# Reshaping an antibody interface against USP19

The target is human ubiquitin carboxyl-terminal hydrolase 19 (USP19).

Target sequence: LAFVKNDSYEKGPDSVVVHVYVKEICRDTSRVLFREQDFTLIFQTRDGNFLRLHPGCGPHTTFRWQVKLRNLIEPEQCTFCFTASRIDICLRKRQSQRWGGLE

Starting antibody Fv, with heavy (H:) and light (L:) chains each numbered sequentially: VH: QVQLVQSGAEVKKPGASVKVSCKASGYTFTDYYIHWVRQAPGQGLEWMGRINPSGGSTKYAPRLQDRVTMTRDTSTSTVYMELSSLRSEDTAVYYCARDEIVGAWEVYYFDYWGQGTTVTVSS VL: DVVMTQSPLSLPVTLGQPASISCKSSQSLVYSDGNTYLNWFQQRPGQSPRRLIYKVSNRDSGVPDRFSGSGSGTDFTLKISRVEAEDVGVYYCMQGTHWPYTFGQGTRLEIK

The two are predicted to dock like this:
Amino acid sequence: LAFVKNDSYEKGPDSVVVHVYVKEICRDTSRVLFREQDFTLIFQTRDGNFLRLHPGCGPHTTFRWQVKLRNLIEPEQCTFCFTASRIDICLRKRQSQRWGGLE
Amino acid sequence: QVQLVQSGAEVKKPGASVKVSCKASGYTFTDYYIHWVRQAPGQGLEWMGRINPSGGSTKYAPRLQDRVTMTRDTSTSTVYMELSSLRSEDTAVYYCARDEIVGAWEVYYFDYWGQGTTVTVSS
Amino acid sequence: DVVMTQSPLSLPVTLGQPASISCKSSQSLVYSDGNTYLNWFQQRPGQSPRRLIYKVSNRDSGVPDRFSGSGSGTDFTLKISRVEAEDVGVYYCMQGTHWPYTFGQGTRLEIK
């Protein structure tokens, strides 16, 4: 499992946004798996700062970050995006209510 | 070990219906799509549709949407595919296949397949 | 529906020689996210299909490195650098960009 710098916030009654601060993601091999009450980020990266935190790992290492969520999501309506500076994950809440925290 | 085990071969008359089962084991049933793909004798593969076992939502190929119904039973980790108004052209091997749920992107990898179920439609 | 056309339909190959299978789509397979959802499957005699390659060129887990995929847009190729006896079977391309998802008609690889 990977150590990743992250934050999150609720975007209105329907969504939670999660930011993961890892650069230079390999888009072809990286993705997010969504389940009813968790997600797993699977990625490869060339981010030198990130790789220095994981001795023995390199650009071909597959990293995993799994988060058990406080409430249920709709897996089919969640999205993710790899940007130059971070990974953005948008979780669609199953029920339109405040969570008060990600986990 | 991920395993998809399908029900046995079926022989049907034109106009009847068939219901094929696909029992999943070795993983969390509600975490993955189940797709159905069929293969007529000596022919290639045809995607029929898929179901999300978690909520039961479905998406069907346009050619079949009027005749196909997919359901699931989470208590037995089983998906069902029912094809109605059978014709001789529906004679095929029917496969279930598992796929990851990657959000709205609907990207299909079909990592594990059932053994196939032969359905023969003849008078 | 997007038509996926494979050639050749029958491919006899001598053991140890390379093999090449073409797949052409009737529409571009580049999705709005910039990815190209073109996959390759292998079906050995009497077995269910097995995924070999996803998103044009990514080998699935456990697939030997003698298999490679390439291409863009509407034109795609699966190559086997050195055919082995276990490679006998039918190979299908499949597109996942346009609904409904469609397969090519298959290429039968045989050892001559």

Every structure and outcome here comes from computational prediction rather than laboratory measurement.

## Variant 1

The replacements H:I101F and H:W105T alter CDR-H3 of the starting design, our initial reference, which has no reliable docking position from which to read contacts. The predicted affinity class is unaltered: both designs fare poorly. The variant also fails to settle on the target, so neither replacement is kept.

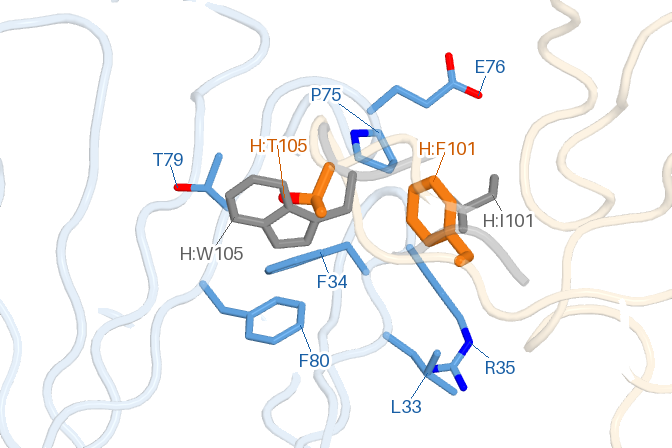
H:I101F and H:W105T near target L33, F34, R35, E76 and F80, with old side chains gray, new ones orange and target residues blue. The close-ups each come from a single predicted structure, whose polar contacts are dashed; the text follows the consensus of the predictions, so the two can differ.

## Variant 2

H:W105T now accompanies H:S57Y in CDR-H2, again with no dependable earlier contacts. Against the target, the pair makes for a better predicted binder and becomes the reference. H:Y57 grazes target E76, while H:T105 makes no lasting contact. These sparse contacts do not explain the gain, and neither replacement can take sole credit.

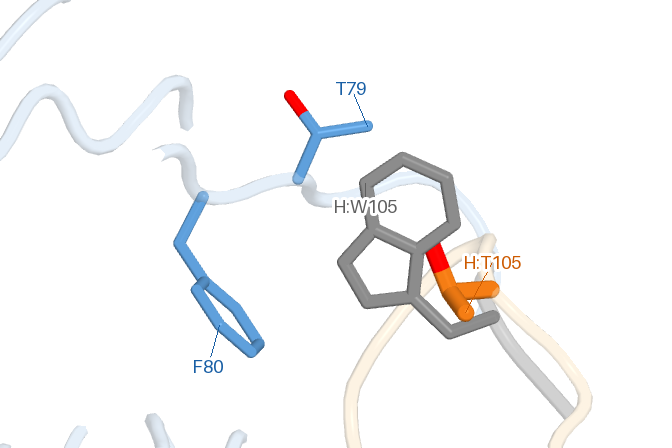
H:W105T beside target T79 and F80.

## Variant 3

H:Y57S removes the tyrosine that grazes target E76, and H:K59Y changes a CDR-H2 lysine with no stable target partner. Here the pair sharply lowers predicted binding and is discarded. The antibody can no longer be placed reliably, so contacts cannot tell us which replacement is responsible.

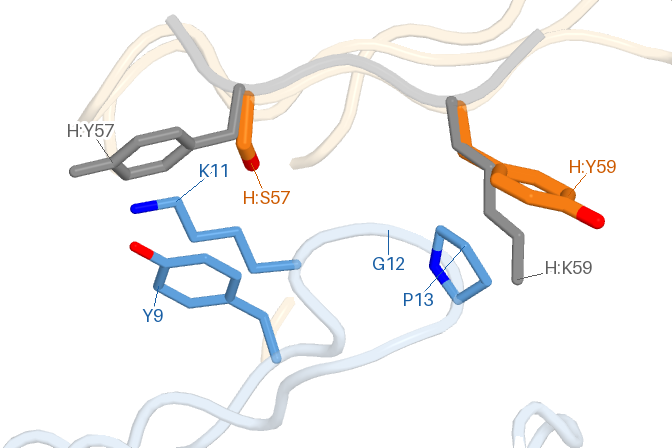
H:Y57S and H:K59Y near target Y9, K11, G12 and P13, with the old binder overlaid on the new pose.

## Variant 4

H:Y57S is combined with H:A104T and H:T105Y. In the reference, H:Y57 brushes target E76 and H:T105 has no regular partner, while H:A104 forms backbone-to-backbone hydrogen bonds with target E76 and C78 and rests against Q77.

The sequence containing these replacements is predicted to bind more loosely, and the reference stands. Docking becomes uncertain. Branched threonine may crowd the close backbone pairing at H:104, although the other changes could also contribute.

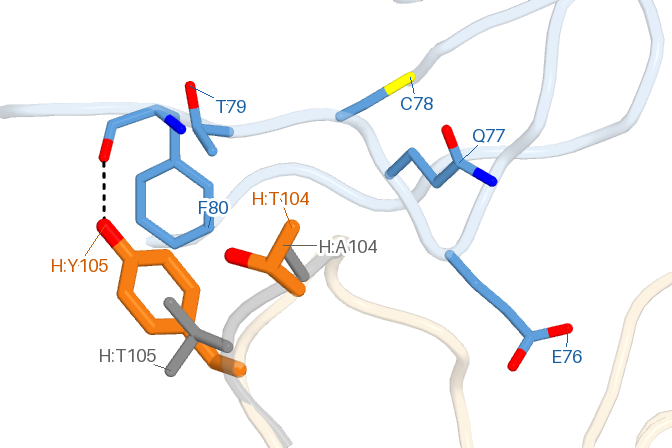
H:A104T and H:T105Y alongside target E76 through F80.

## Variant 5

H:Y57S, beside target E76, comes with L:Y31F and L:S32T, at CDR-L1 positions that make no persistent target contact. The bottom line is much poorer predicted binding, so the reference is retained. No trustworthy pose remains to explain the loss. H:Y57S has appeared in three losses, but never alone, so its own effect is unresolved.

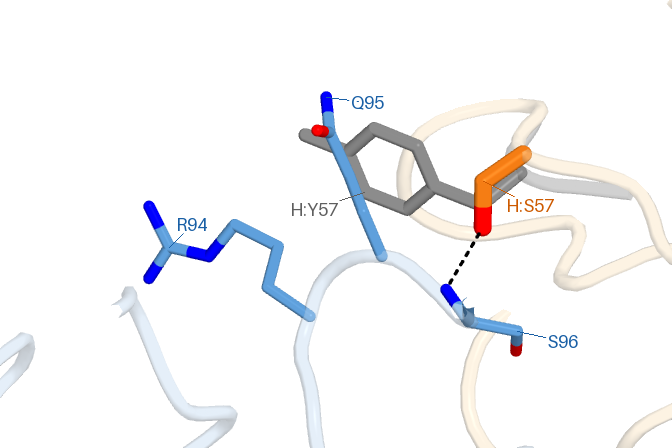
H:Y57S near target R94, Q95 and S96, with the old binder superimposed on the new pose.

## Variant 6

H:Y57S is paired with L:N58R in CDR-L2. The outgoing tyrosine skims target E76, and the asparagine skims target D28 and T29. The predicted affinity class improves, giving a reference that carries H:W105T and L:N58R.

H:S57 hydrogen-bonds to target E76 and L:R58 lies against T29, although L:K55 loses its hydrogen bond to the target R27 backbone. Serine's short hydroxyl side chain plausibly suits the E76 carboxylate, but the gain belongs to the pair. Serine at H:57 is evidently compatible with a favorable prediction.

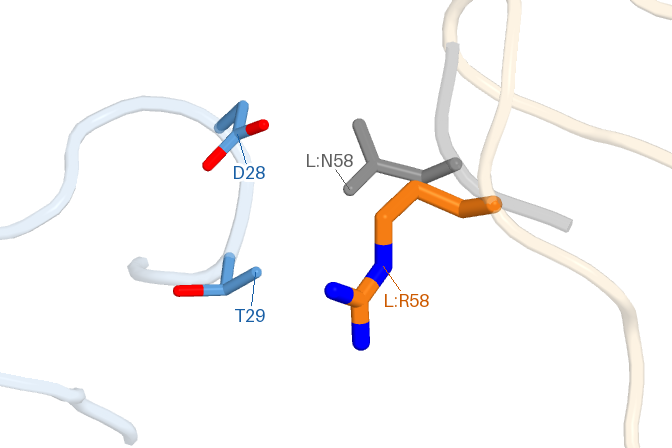
L:N58R beside target D28 and T29.

## Variant 7

L:N35F replaces a CDR-L1 asparagine that hydrogen-bonds to the backbone of target R27 and D28 and leans on D28. L:R58N reverts the arginine touching target T29. Together they make for a better modelled binder, and the reference now carries H:W105T and L:N35F.

L:F35 packs against target R27 and D28, while L:N58 only brushes D28 and T29. The ring's broad surface may compensate for the lost hydrogen bonds, though the reversion could matter too.

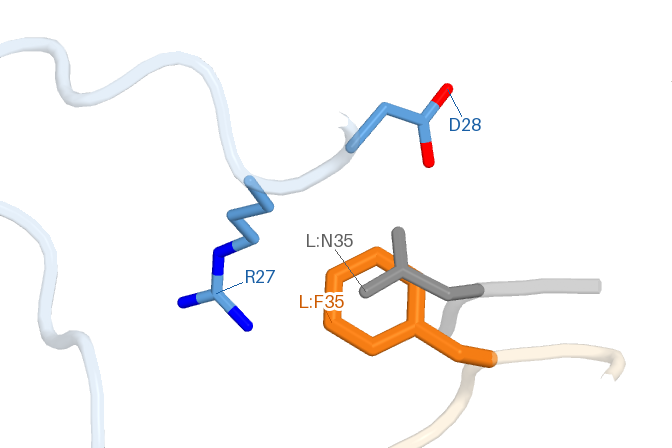
L:N35F beside target R27 and D28.

## Variant 8

L:F35N removes the ring lying against target R27 and D28, while L:H98Q and L:W99F change CDR-L3 residues that lack stable target contacts. Here the combination keeps predicted binding about steady, and the reference stays.

L:N35 touches target R27 and hydrogen-bonds to its backbone, and both CDR-L3 positions remain unengaged. New hydrogen bonds link H:Y33 to target E76, L:K55 to the R27 backbone and L:N58 to the D28 backbone. H:S54 loses its packing against target E36, and H:E106 no longer sits near the like charge of E76. These shifts may roughly offset the missing ring.

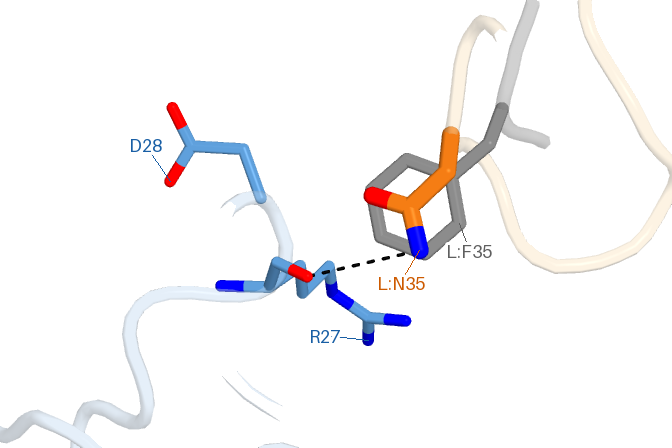
L:F35N beside target R27 and D28.

## Variant 9

H:A104Y enlarges the alanine whose backbone pairs with target E76 and C78, and L:F35N removes the ring at target R27 and D28. This sequence is expected to bind far more loosely and is set aside. It has no dependable pose. Since L:F35N is tolerated in variant 8, suspicion falls on the tyrosine, which may be too bulky to let the backbones meet.

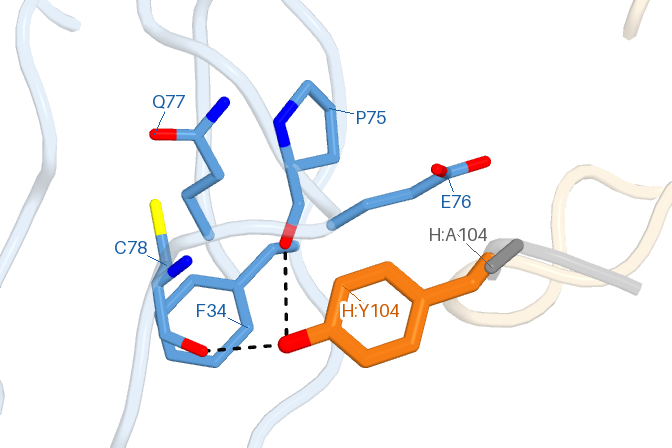
H:A104Y near target F34 and P75 through C78, with the old binder overlaid on the new pose.

## Variant 10

H:S54R replaces a CDR-H2 serine that touches and hydrogen-bonds to target E36, while L:F35N again removes the ring at target R27 and D28. The bottom line is far poorer computed binding, and neither change is kept. The docking position becomes uncertain. Although arginine complements glutamate in charge, it may be too long for a site that serine already reaches, an inference this pair cannot confirm.

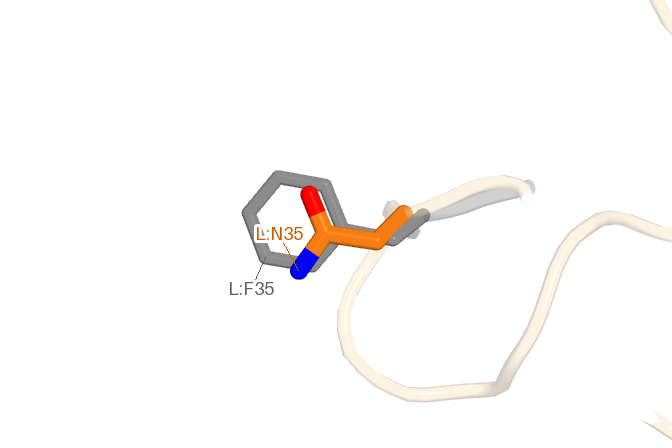
L:F35N with the old binder superimposed on the new pose and no target residue near enough to draw.

## Variant 11

H:I101V shortens a CDR-H3 residue whose backbone hydrogen-bonds to that of target F34. The predicted affinity class is compromised, so isoleucine stays. Valine preserves the same bond, leaving the loss unexplained by contacts. Isoleucine's extra carbon may help support the loop's shape.

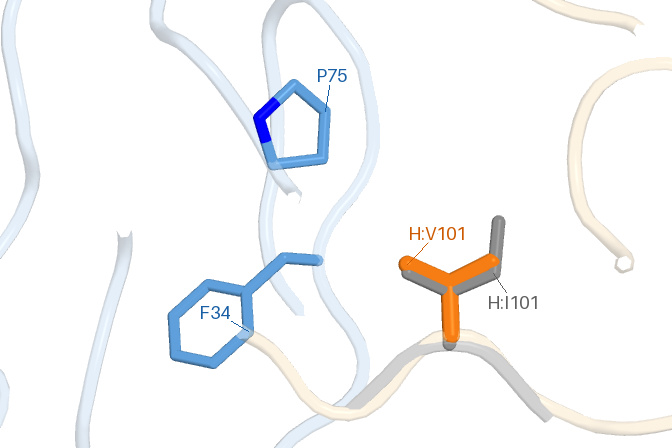
H:I101V beside target F34 and P75.

## Variant 12

H:T105F, L:F35Y and L:W99L arrive together. Of the outgoing residues, only L:F35 consistently touches the target, at R27 and D28. The trio makes for a slightly worse predicted binder and is not retained.

H:F105 packs against target T79 and F80, L:Y35 against R27 and L:N58 against D28, while L:L99 stays unengaged. However, H:A104 loses its backbone bond to target E76, and packing disappears between H:Y33 and E76 and between H:S54 and E36. The new ring at H:105 may gain its contacts by displacing others.

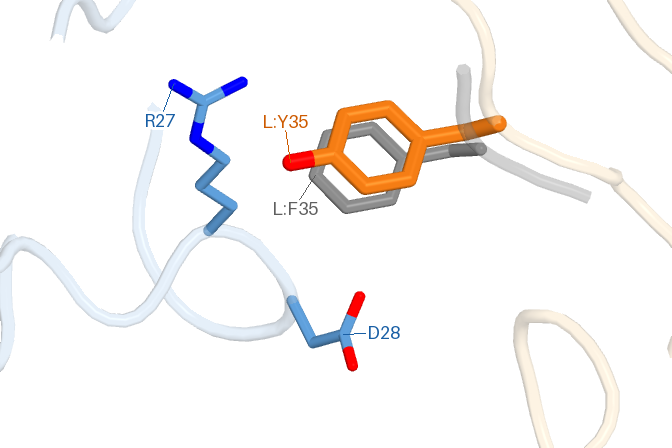
L:F35Y beside target R27 and D28.

## Variant 13

L:F35Y is now tested alone, adding a hydroxyl to the ring that rests on target R27 and D28. Here it slightly raises predicted binding and joins H:W105T in the reference.

L:Y35 packs against target R27 and hydrogen-bonds to both its backbone and its side chain, so tyrosine seems to combine aromatic packing with polar bonding. The comparison also suggests that the small loss in variant 12 comes from H:T105F, L:W99L or both.

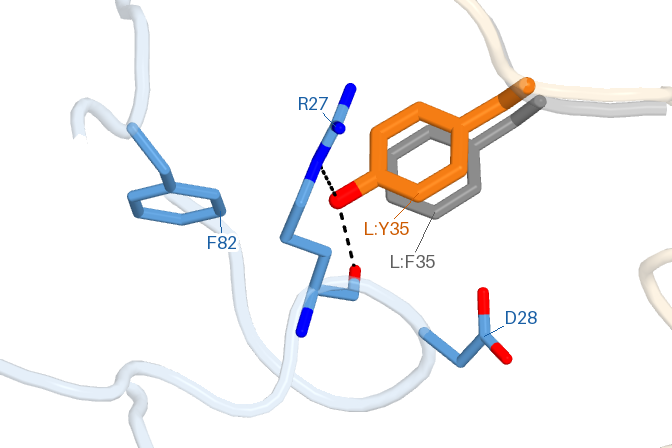
L:F35Y with target R27, D28 and F82.

## Variant 14

H:V102L lengthens a side chain resting on target R31, H:E106P removes a negative charge near target E76, and L:Y35N replaces the tyrosine bonded to target R27. The sequence is predicted to bind with about the same tightness, so the reference holds.

H:L102 reaches target R31 and L33, and H:Y109 gains packing and a hydrogen bond with R31. Neither H:P106 nor L:N35 keeps a stable contact. H:A104 loses its bond to target E76 and its packing against Q77, and L:K55 loses a bond to the D28 backbone. Added contacts and reduced repulsion may balance these losses.

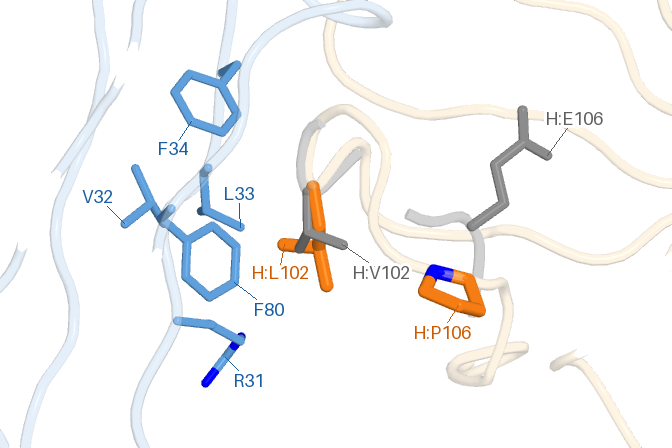
H:V102L and H:E106P with target R31 through F34 and F80.

## Variant 15

H:A104W alone replaces the alanine that pairs with the backbone of target E76 and C78 and touches Q77. The bottom line is much poorer predicted binding, and alanine is kept. No reliable pose survives. This isolated replacement, consistent with the threonine and tyrosine variants, suggests that the backbone pairing leaves little room for a larger side chain.

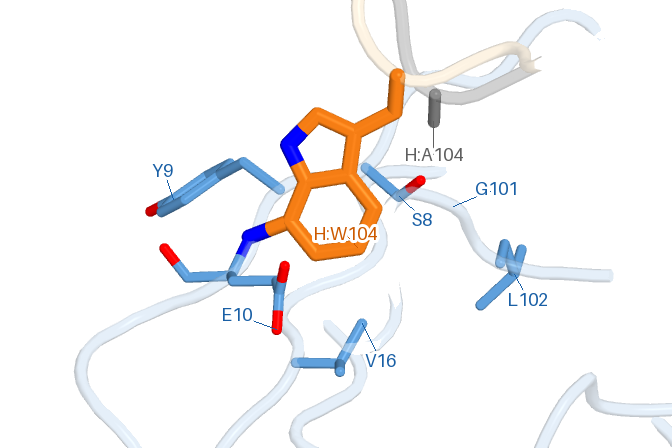
H:A104W near target S8, Y9, E10 and V16, with the old binder overlaid on the new pose.

## Variant 16

H:E106P and L:Y35N remove the glutamate near target E76 and the tyrosine bonded to target R27, this time leaving H:V102 in place. The predicted affinity class improves slightly, and the variant becomes the reference.

H:P106 has no lasting target contact, and L:N35 only grazes target R27 and D28. L:K55 shifts its hydrogen bond from the D28 backbone to that of R27. H:A104 loses its packing against target Q77 but keeps both backbone bonds. Relief of charge repulsion, or a stiffer loop, may outweigh the lost tyrosine contacts, although neither replacement is isolated. Comparison with variant 14 suggests that H:V102L adds no benefit.

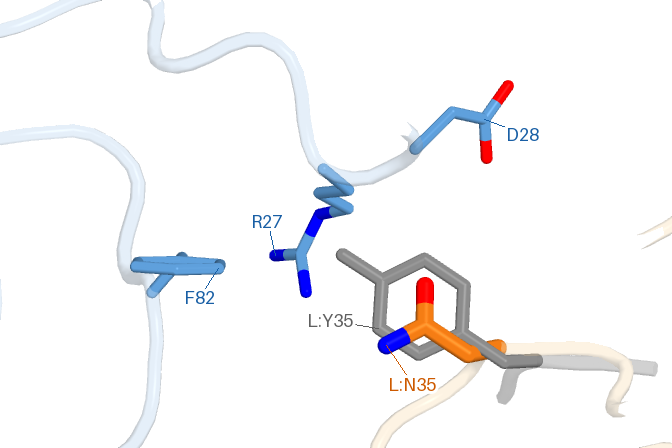
L:Y35N with target R27, D28 and F82.

## The resulting design

Variant 16 is the best overall. It differs from the start only by H:W105T and H:E106P, yet its predicted binding is far better, with moderate confidence in the modelled interface.

Final sequence: VH: QVQLVQSGAEVKKPGASVKVSCKASGYTFTDYYIHWVRQAPGQGLEWMGRINPSGGSTKYAPRLQDRVTMTRDTSTSTVYMELSSLRSEDTAVYYCARDEIVGATPVYYFDYWGQGTTVTVSS VL: DVVMTQSPLSLPVTLGQPASISCKSSQSLVYSDGNTYLNWFQQRPGQSPRRLIYKVSNRDSGVPDRFSGSGSGTDFTLKISRVEAEDVGVYYCMQGTHWPYTFGQGTRLEIK

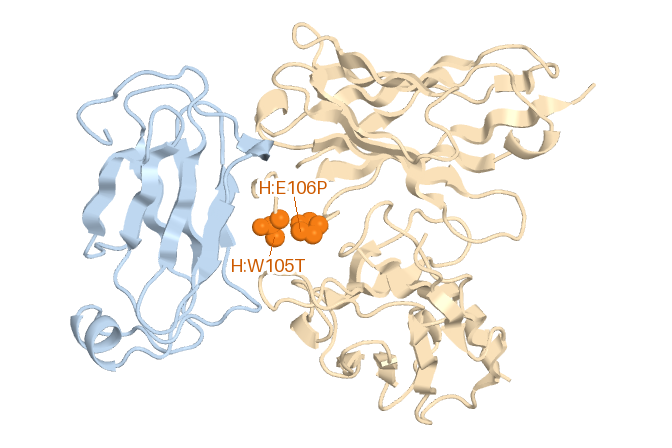
The whole final complex, with the target pale blue, the binder pale orange and side chains that differ from the start as orange spheres.

## What USP19 wants from a binder

The predictions favor a CDR-H3 that pairs with the target's backbone, through H:I101 at F34 and H:A104 at E76 and C78. They prefer isoleucine to valine at H:101 and a small alanine at H:104. Nearby, H:E100 forms a salt bridge with target R31 and touches L33, H:V102 rests on R31, and the compact H:T105 meets F80.

Target E76 is best served by positive and polar partners: a salt bridge from H:R50 and hydrogen bonds from H:N52 and H:S57, with H:Y33 packed alongside. The small H:S54 bonds to target E36, and H:D31 lies against R35. On the light chain, L:K55 engages target R27 and D28, while L:35 accommodates asparagine or an aromatic ring, with tyrosine slightly ahead of phenylalanine.

Above all, the predictions argue against bulk at H:104. More tentatively, because those changes come in combinations, they disfavor arginine at H:54, large aromatics at H:105 and a negative charge at H:106 beside target E76.